Target, HTH cro/C1-type domain-containing protein from unclassified Porticoccaceae: MTTKLSRKSSKNPSQKQSKKPSKMTTAGQALLDDVLAIKAGASAKTWSPEQLLVISVRKELHKTQPAFAKLLGIPVGTLRDWEQGRKQPDSAAVTLIKVAQRHPQVLEQLVA
Binder, the starting minibinder: SIEELYEEYIERLEENPEDALSILNSAASKAAKRLIGSDDPRDGLAYLAFDLAKDRVEEADDDEDRDELIDNIIEILRYVKDNQ

Computed backbone of the complex, before any changes:
Amino acid sequence: MTTKLSRKSSKNPSQKQSKKPSKMTTAGQALLDDVLAIKAGASAKTWSPEQLLVISVRKELHKTQPAFAKLLGIPVGTLRDWEQGRKQPDSAAVTLIKVAQRHPQVLEQLVA
Amino acid sequence: SIEELYEEYIERLEENPEDALSILNSAASKAAKRLIGSDDPRDGLAYLAFDLAKDRVEEADDDEDRDELIDNIIEILRYVKDNQ
Repeated sequence: MTTKLSRKSSKNPSQKQSKKPSKMTTAGQALLDDVLAIKAGASAKTWSPEQLLVISVRKELHKTQPAFAKLLGIPVGTLRDWEQGRKQPDSAAVTLIKVAQRHPQVLEQLVA
Repeated sequence: SIEELYEEYIERLEENPEDALSILNSAASKAAKRLIGSDDPRDGLAYLAFDLAKDRVEEADDDEDRDELIDNIIEILRYVKDNQ
């Protein structure tokens, strides 16, 4: 005769396997549409690494194009050309953008 | 690897959805650093996916279900990771 104190069961099994897809919000659908368009169409589109770097650093620093151009010491039209891909920053400008990304205080002190 | 980048930030989003803006900003920054010297479309896609997701969370209005949006983002990022 086996004395088993308690039978521990009848708990809900872990639901890791039955996670349902969430409902798609309007913003979620817009993101999905953008991502699918990039995969399907923009795989042939070339985004310059320098173009993406310039845009991403400016957004990371929360600066408008005029404010970022001032930080870099360049005309705002030049910055707009870089972001639209009409012109490419040279290697010195790329280095300056990398400095802005990693050490924005240094540039703010120099150009202020 | 790019797959590890997706996995790391998906896990962070699942564990800390309240920090989604900070998490997605960090993911976009890491993906942008990979773009330096890269012509791989997958690196560009990763950057854009994280940055666009960040923009959507940042722009969500009061009527948008933020928790549901973050779940949408996690599902989309997982889809992109699995369908490279």

Helix-turn-helix domains of this family typically bind DNA. The site here combines greasy helix residues (the target's Leu31, Val35, Ile38, Leu52 and Ile55) with many lysines, including Lys39 and Lys59, and a polar loop from Lys20 to Thr25. The starting binder meets it mainly with helices 3 and 4. On helix 3, the binder's Tyr47 and Leu48 rest on the target's Leu52, Asp51 and Asp55 form salt bridges with Lys59, and Arg56 pairs with Asp34. On helix 4, Asn72 and Glu75 hydrogen-bond to the loop, while Ile76 lies against Leu31, Leu32 and Val35.

Computation alone says whether a mutation helps, hurts or does nothing to binding, and it supplies the structures too; nothing here is measured. Each mutant is compared with the template, the best design so far, which at first is the starting binder.

## K54F with I73T

Is the binder worse than the template after K54F on helix 3 and I73T on helix 4? No, it is predicted to bind better, and both mutations enter the template. Lys54 has no lasting contact with the target, and neither does Phe54. Ile73 only grazes the target's Leu31, whereas Thr73 rests firmly against it. The binder also shifts in the model: its Asn25 now hydrogen-bonds to His62 and to the backbone of Lys59, while the salt bridge from Asp55 to Lys59 disappears. With two mutations and a moved binder, the gain can't be assigned to either one.

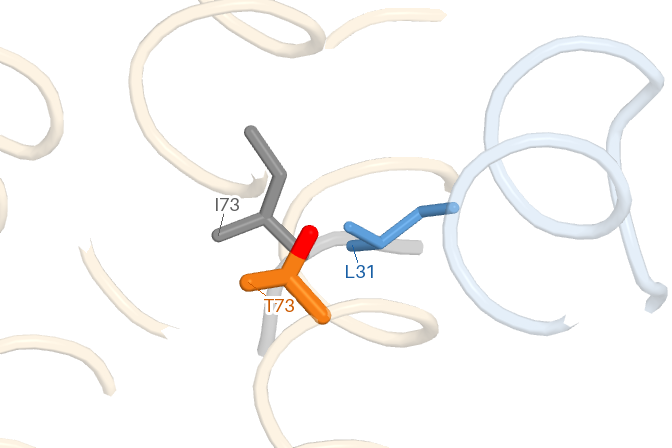
I73T in close-up, with the old side chain gray, the new one orange and the target's Leu31 blue. Only one of the repeated predictions is pictured each time, with dashes for its possible hydrogen bonds; the text counts only contacts that most of the models share.

## Y47M

Is Y47M, on helix 3, deleterious to binding of the target? Yes, the model expects it to be deleterious, so the template keeps its tyrosine. In the template, the binder's Tyr47 lies against the target's Trp47, Ile55 and Lys59. Met47 keeps Ile55 and gains Ser56, but loses Trp47 and Lys59. A likely reason is that methionine lacks the aromatic ring that suits a tryptophan and a lysine. The binder shifts as well, and its Ser29 loses a hydrogen bond to the backbone of Ser56, so the damage may not all be local.

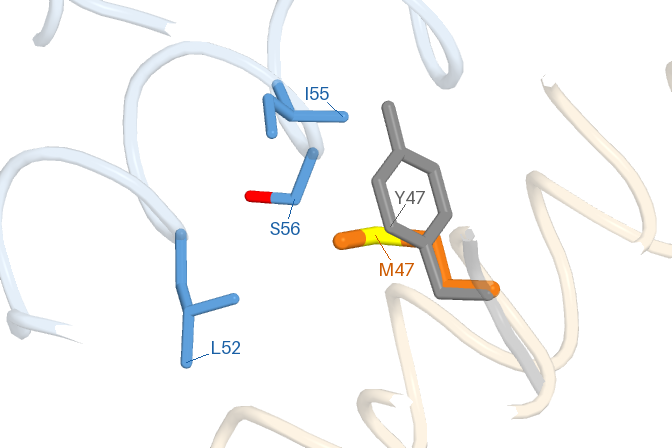
Y47M in close-up, the old binder laid onto the new pose, with the target's Leu52, Ile55 and Ser56 drawn.

## V80S

With respect to the target, does the V80S variant, changed on helix 4, bind more tightly than the template? No, predicted binding is essentially unchanged, and Val80 stays. Valine only brushes the target's Val35, and serine does the same. Swapping a greasy side chain for a small polar one probably costs little because so little rests on it. Elsewhere, contacts trade places: the binder's Glu64 picks up hydrogen bonds to the backbone of Thr26 and Ala27, while Tyr47 loses Lys59 and Asp65 loses Thr25.

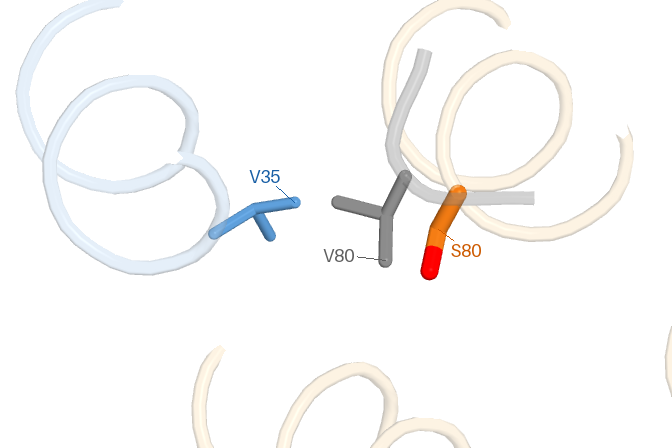
V80S in close-up, with the target's Val35 drawn.

## D71N

Suppose the budget covers only variants that improve binding. Does D71N, on helix 4, qualify? It does; predicted binding goes up, and Asn71 joins the template. The contacts don't explain why. Asp71 sits loosely beside the target's Ser22, and Asn71 has no lasting contact at all. The mutation removes a negative charge while keeping nearly the same size, yet the nearby loop carries lysines, which would be expected to welcome that charge. The only other change is a lost contact between the binder's Tyr47 and Lys59.

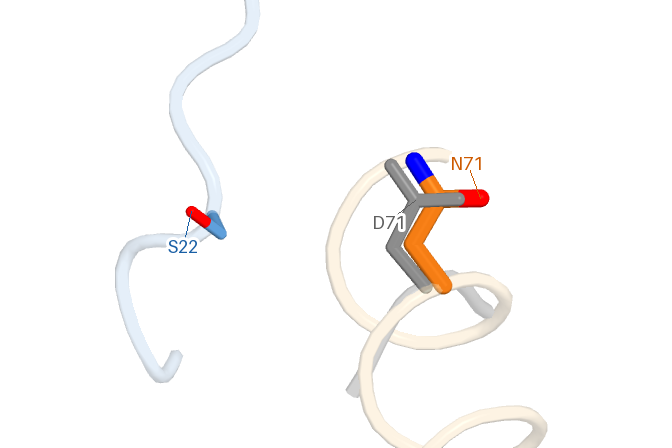
D71N in close-up, with the target's Ser22 drawn.

## L48E

Is the binder worse than the template after L48E on helix 3? No, it is predicted to bind better, and Glu48 is carried forward. Leu48 touches the target's Ile38 and Trp47, and Glu48 touches the same two. What changes is the chemistry: a greasy side chain becomes a negatively charged one. The target's Lys45 is close by, so attraction between opposite charges may account for the gain, although this model shows no salt bridge. Elsewhere, the binder's Ile76 loses its contact with Val35.

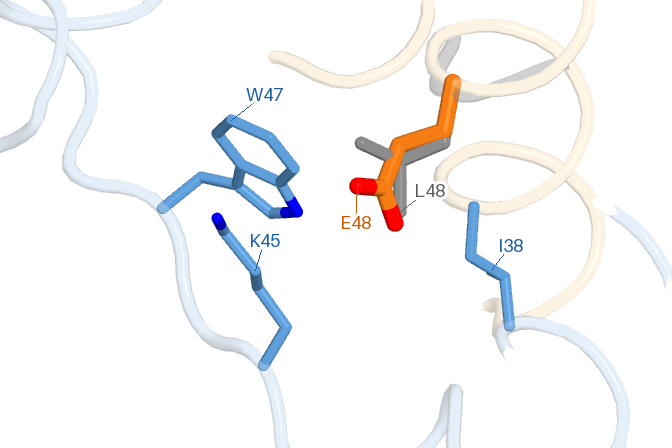
L48E in close-up, with the target's Ile38, Lys45 and Trp47 drawn.

## E14D with S29D

Are E14D on helix 1 and S29D on helix 2, made together, deleterious to binding of the target? Yes, the pair is predicted to be deleterious, and the template keeps Glu14 and Ser29. Glu14 sits loosely near the target's Lys16, and the shorter Asp14 has no lasting contact. Ser29 does more: its side chain hydrogen-bonds to the backbone of Ser56, and it touches Ser56, Lys59 and Glu60. Asp29 keeps only Lys59. One plausible cost is the new negative charge at position 29, close to the target's own Glu60. Still, the mutations come together, so their shares are unknown.

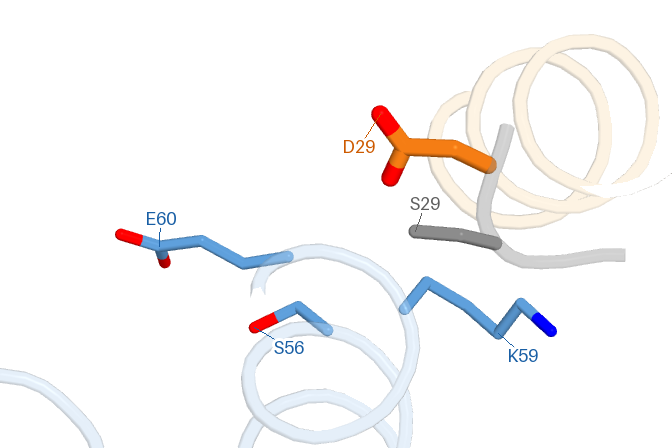
S29D in close-up, with the target's Ser56, Lys59 and Glu60 drawn.

## A28P with K33A

With respect to the target, does the variant carrying A28P and K33A, both on helix 2, bind more tightly than the template? No; predicted binding is far weaker, and neither mutation is kept. Ala28 rests on the target's Lys59, and Pro28 loses that contact. Lys33 forms a salt bridge with Glu60 and lies against Ser56, while Ala33 reaches neither. Losing a charged partner for Glu60 is a likely part of the cost. Proline also tends to disturb a helix, and the two effects can't be separated here.

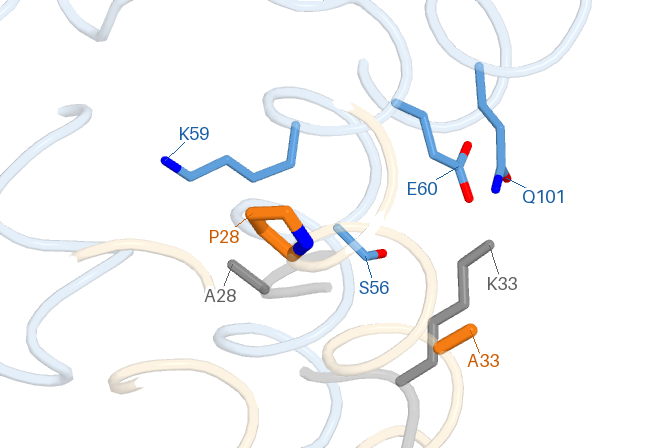
K33A and A28P in close-up, with the target's Ser56, Lys59, Glu60 and Gln101 drawn.

## E15R

Suppose again that only improvements are worth paying for. Does E15R, on helix 1, qualify? It doesn't; predicted binding is flat, and Glu15 stays. The mutation reverses a charge, but neither Glu15 nor Arg15 has a lasting contact with the target, which probably explains why so little happens. In this model the binder's Glu48 does form a salt bridge with the target's Lys45, yet there is no overall gain.

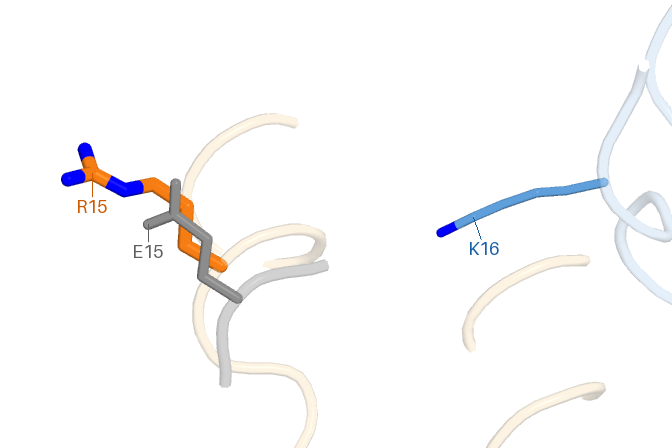
E15R in close-up, with the target's Lys16 drawn.

## A49D

Is the binder worse than the template after A49D on helix 3? Yes, it is predicted to bind far worse, and Ala49 stays. The small alanine sits lightly against the target's Leu31 and Val35. With Asp49, the model no longer settles on a trustworthy placement of the binder, so there are no new contacts to read. The likely problem is a larger, charged side chain facing a greasy patch.

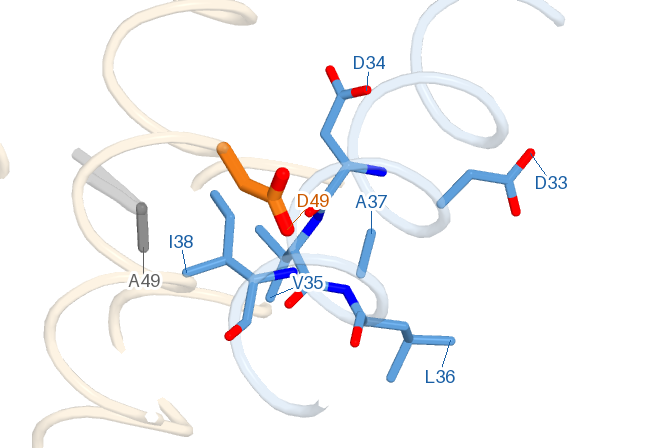
A49D in close-up, the variant laid onto the earlier design's pose, with the target's Asp33, Asp34, Val35, Leu36, Ala37 and Ile38 drawn.

## N25P with D51M

Are N25P on helix 2 and D51M on helix 3, made together, deleterious to binding of the target? Yes, strongly so by prediction, and the template keeps Asn25 and Asp51. Asn25 touches the target's Lys59, and so does Pro25. Asp51 forms a salt bridge with Lys59; Met51 still touches that lysine and adds Ile55, but has no charge to offer it. The lost charge pairing may contribute. Nearby, the binder's Ala28 and Ser29 also lose contacts with Lys59, and no single-mutation variant shows which change matters more.

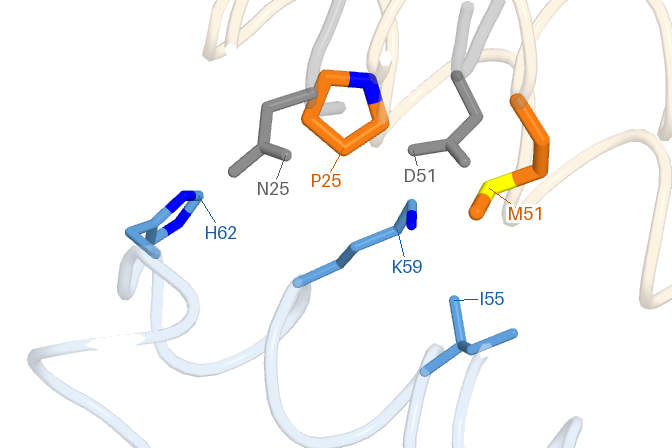
N25P and D51M in close-up, with the target's Ile55, Lys59 and His62 drawn.

## E68D

With respect to the target, does the E68D variant, changed on helix 4, bind more tightly than the template? No, predicted binding is essentially unchanged, and Glu68 stays. Glu68 hovers near the target's Ser22, Lys23 and Thr25; Asp68 remains loosely near Lys23 and Thr25. The side chain is shorter but keeps its negative charge, which probably explains why the swap is mild.

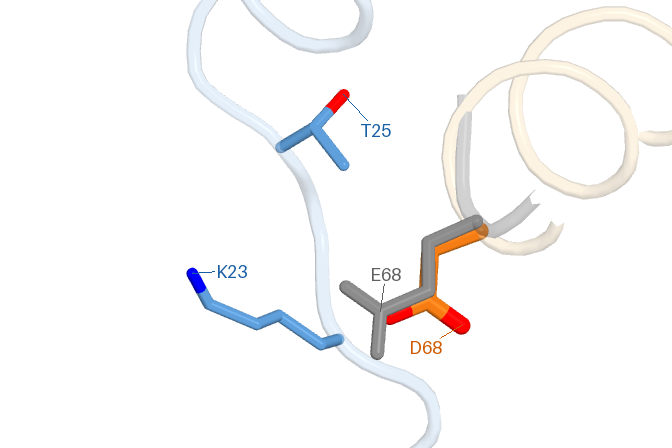
E68D in close-up, with the target's Lys23 and Thr25 drawn.

## A49Q with E68Y

The budget still covers only improvements. Do A49Q on helix 3 and E68Y on helix 4 qualify together? They don't; predicted binding drops sharply, and the template is unchanged. As before, Ala49 lies lightly against the target's Leu31 and Val35, and Glu68 sits loosely by the loop. With both replaced, the model finds no dependable placement for the binder. Glutamine is uncharged but larger and more polar than alanine, so it may suit the greasy patch poorly. E68Y isn't tested alone, so its share stays open.

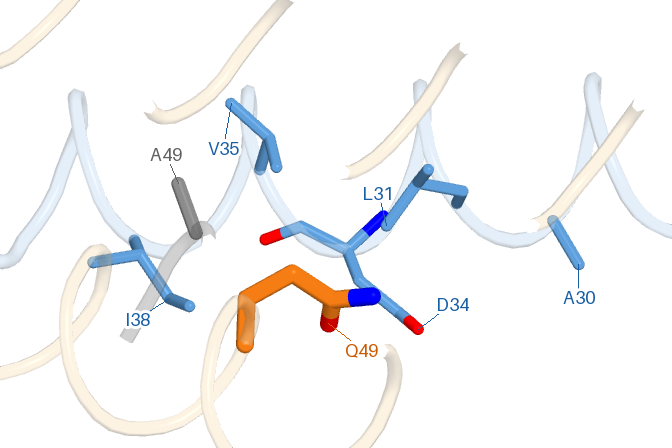
A49Q in close-up, the variant laid onto the earlier design's pose, with the target's Ala30, Leu31, Asp34, Val35 and Ile38 drawn.

## E48W

Is the binder worse than the template after E48W on helix 3? Yes, it is predicted to bind far worse, so Glu48 stays. Trp48 touches the same target residues as Glu48, Ile38 and Trp47, so the contact list barely hints at the size of the drop. Tryptophan is much bulkier and gives up the negative charge near Lys45, and either could contribute.

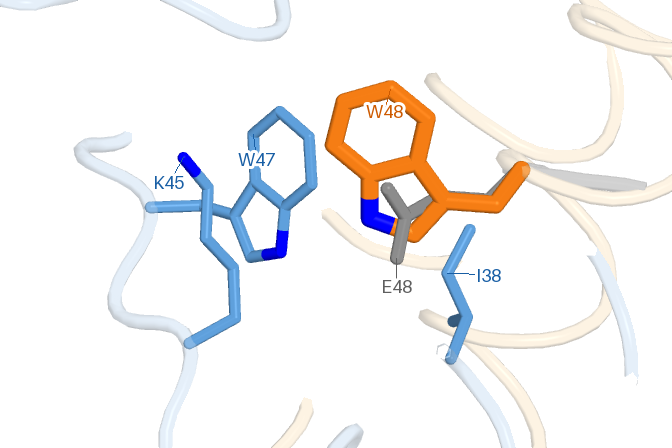
E48W in close-up, with the target's Ile38, Lys45 and Trp47 drawn.

## N71K

Is N71K, on helix 4, deleterious to binding of the target? No, it is predicted to be neutral, and Asn71 stays. Asparagine and lysine both sit loosely by the target's Ser22. A positive charge here changes little, probably because the side chain has no firm partner. The binder's Arg56 loses its contact with Leu31 and Asp65 loses Thr25, without a visible penalty.

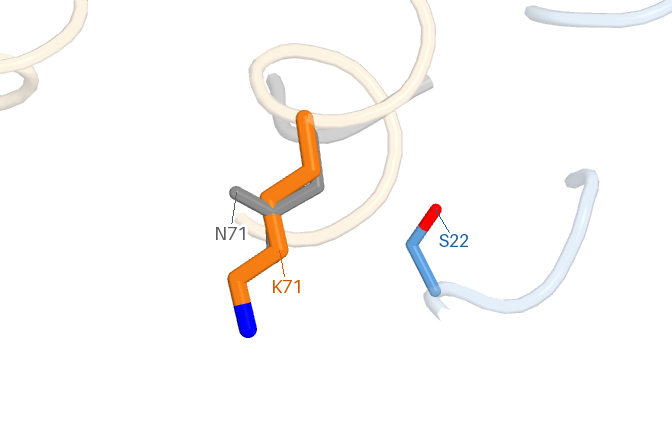
N71K in close-up, with the target's Ser22 drawn.

## A49E

With respect to the target, does the A49E variant, changed on helix 3, bind more tightly than the template? No; predicted binding is far weaker, and Ala49 stays. Once more the small alanine beside the target's Leu31 and Val35 gives way to something larger and charged, and the model loses any reliable placement. The likely reason is the same as for A49D: a charge is poorly suited to this greasy surface.

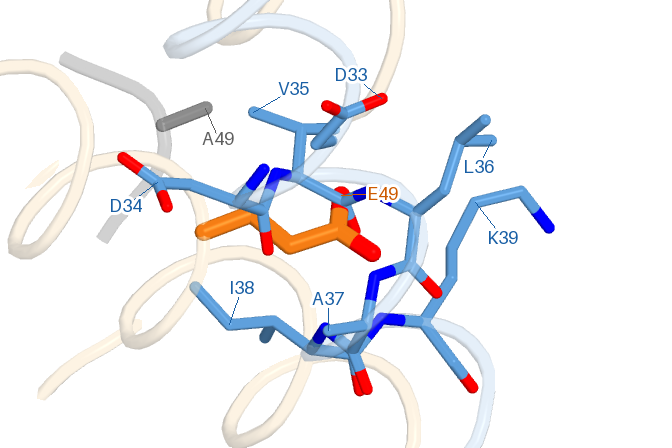
A49E in close-up, the variant laid onto the earlier design's pose, with the target's Asp33, Asp34, Val35, Leu36, Ala37, Ile38 and Lys39 drawn.

## N83Q

One more for the improvements-only budget: does N83Q, in the loop after helix 4, qualify? It doesn't; predicted binding is flat, and Asn83 stays. Asn83 hydrogen-bonds to the target's Lys39 through its own backbone, not its side chain. Gln83 loses that bond but rests against the same lysine, which may be why little changes. The binder's Glu48 also gains a salt bridge with Lys45, again without an overall gain.

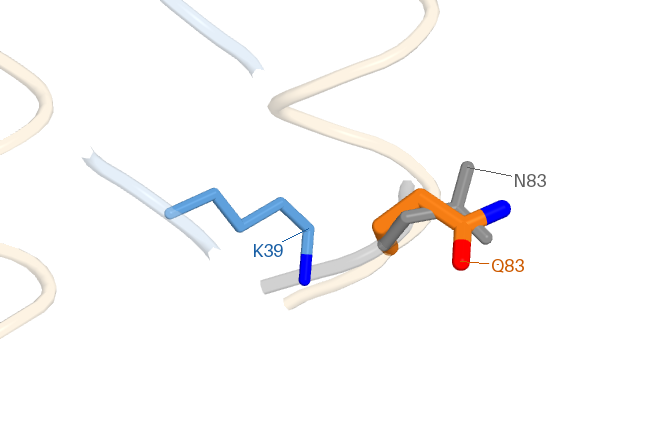
N83Q in close-up, with the target's Lys39 drawn.

## The design that remains

The best design is the starting binder plus K54F, I73T, D71N and L48E, and it is predicted to bind far better than the start: SIEELYEEYIERLEENPEDALSILNSAASKAAKRLIGSDDPRDGLAYEAFDLAFDRVEEADDDEDRDELINNTIEILRYVKDNQ

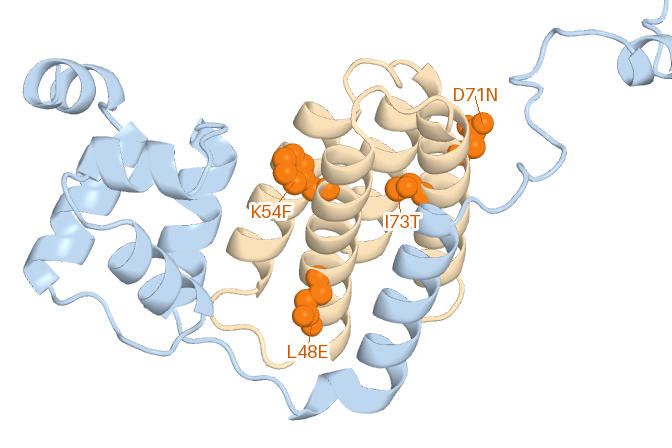
The whole final complex, with the target pale blue, the binder pale orange and the side chains that differ from the start shown as orange spheres.

## What does this target want from a binder?

The predictions favor a small side chain at position 49, against the target's Leu31 and Val35. Aspartate and glutamate each fail badly there alone, and glutamine fails alongside E68Y. At position 47 they favor tyrosine over methionine, facing Trp47 and Ile55. At position 48 they favor glutamate over leucine, and strongly over tryptophan, near Ile38, Trp47 and Lys45.

Around Lys59 and Glu60, the final model relies on Asn25, Ala28, Ser29, Lys33 and Asp51. Disturbing them in pairs is costly, so keeping Lys33 opposite Glu60 and Asp51 opposite Lys59 looks prudent, as does avoiding proline in helix 2, though no single mutation proves any of these points. Arg56 with Asp34, Asn72 and Glu75 with the loop, and Ile76 with Leu31 and Leu32 also appear in the final interface, but none of them is mutated here.

At position 71, asparagine is favored over aspartate and lysine does about as well, for reasons the contacts leave unclear. K54F and I73T help as a pair. Positions 15, 80 and 83 tolerate the changes tried, as does 68 when glutamate becomes aspartate, so they offer little leverage so far.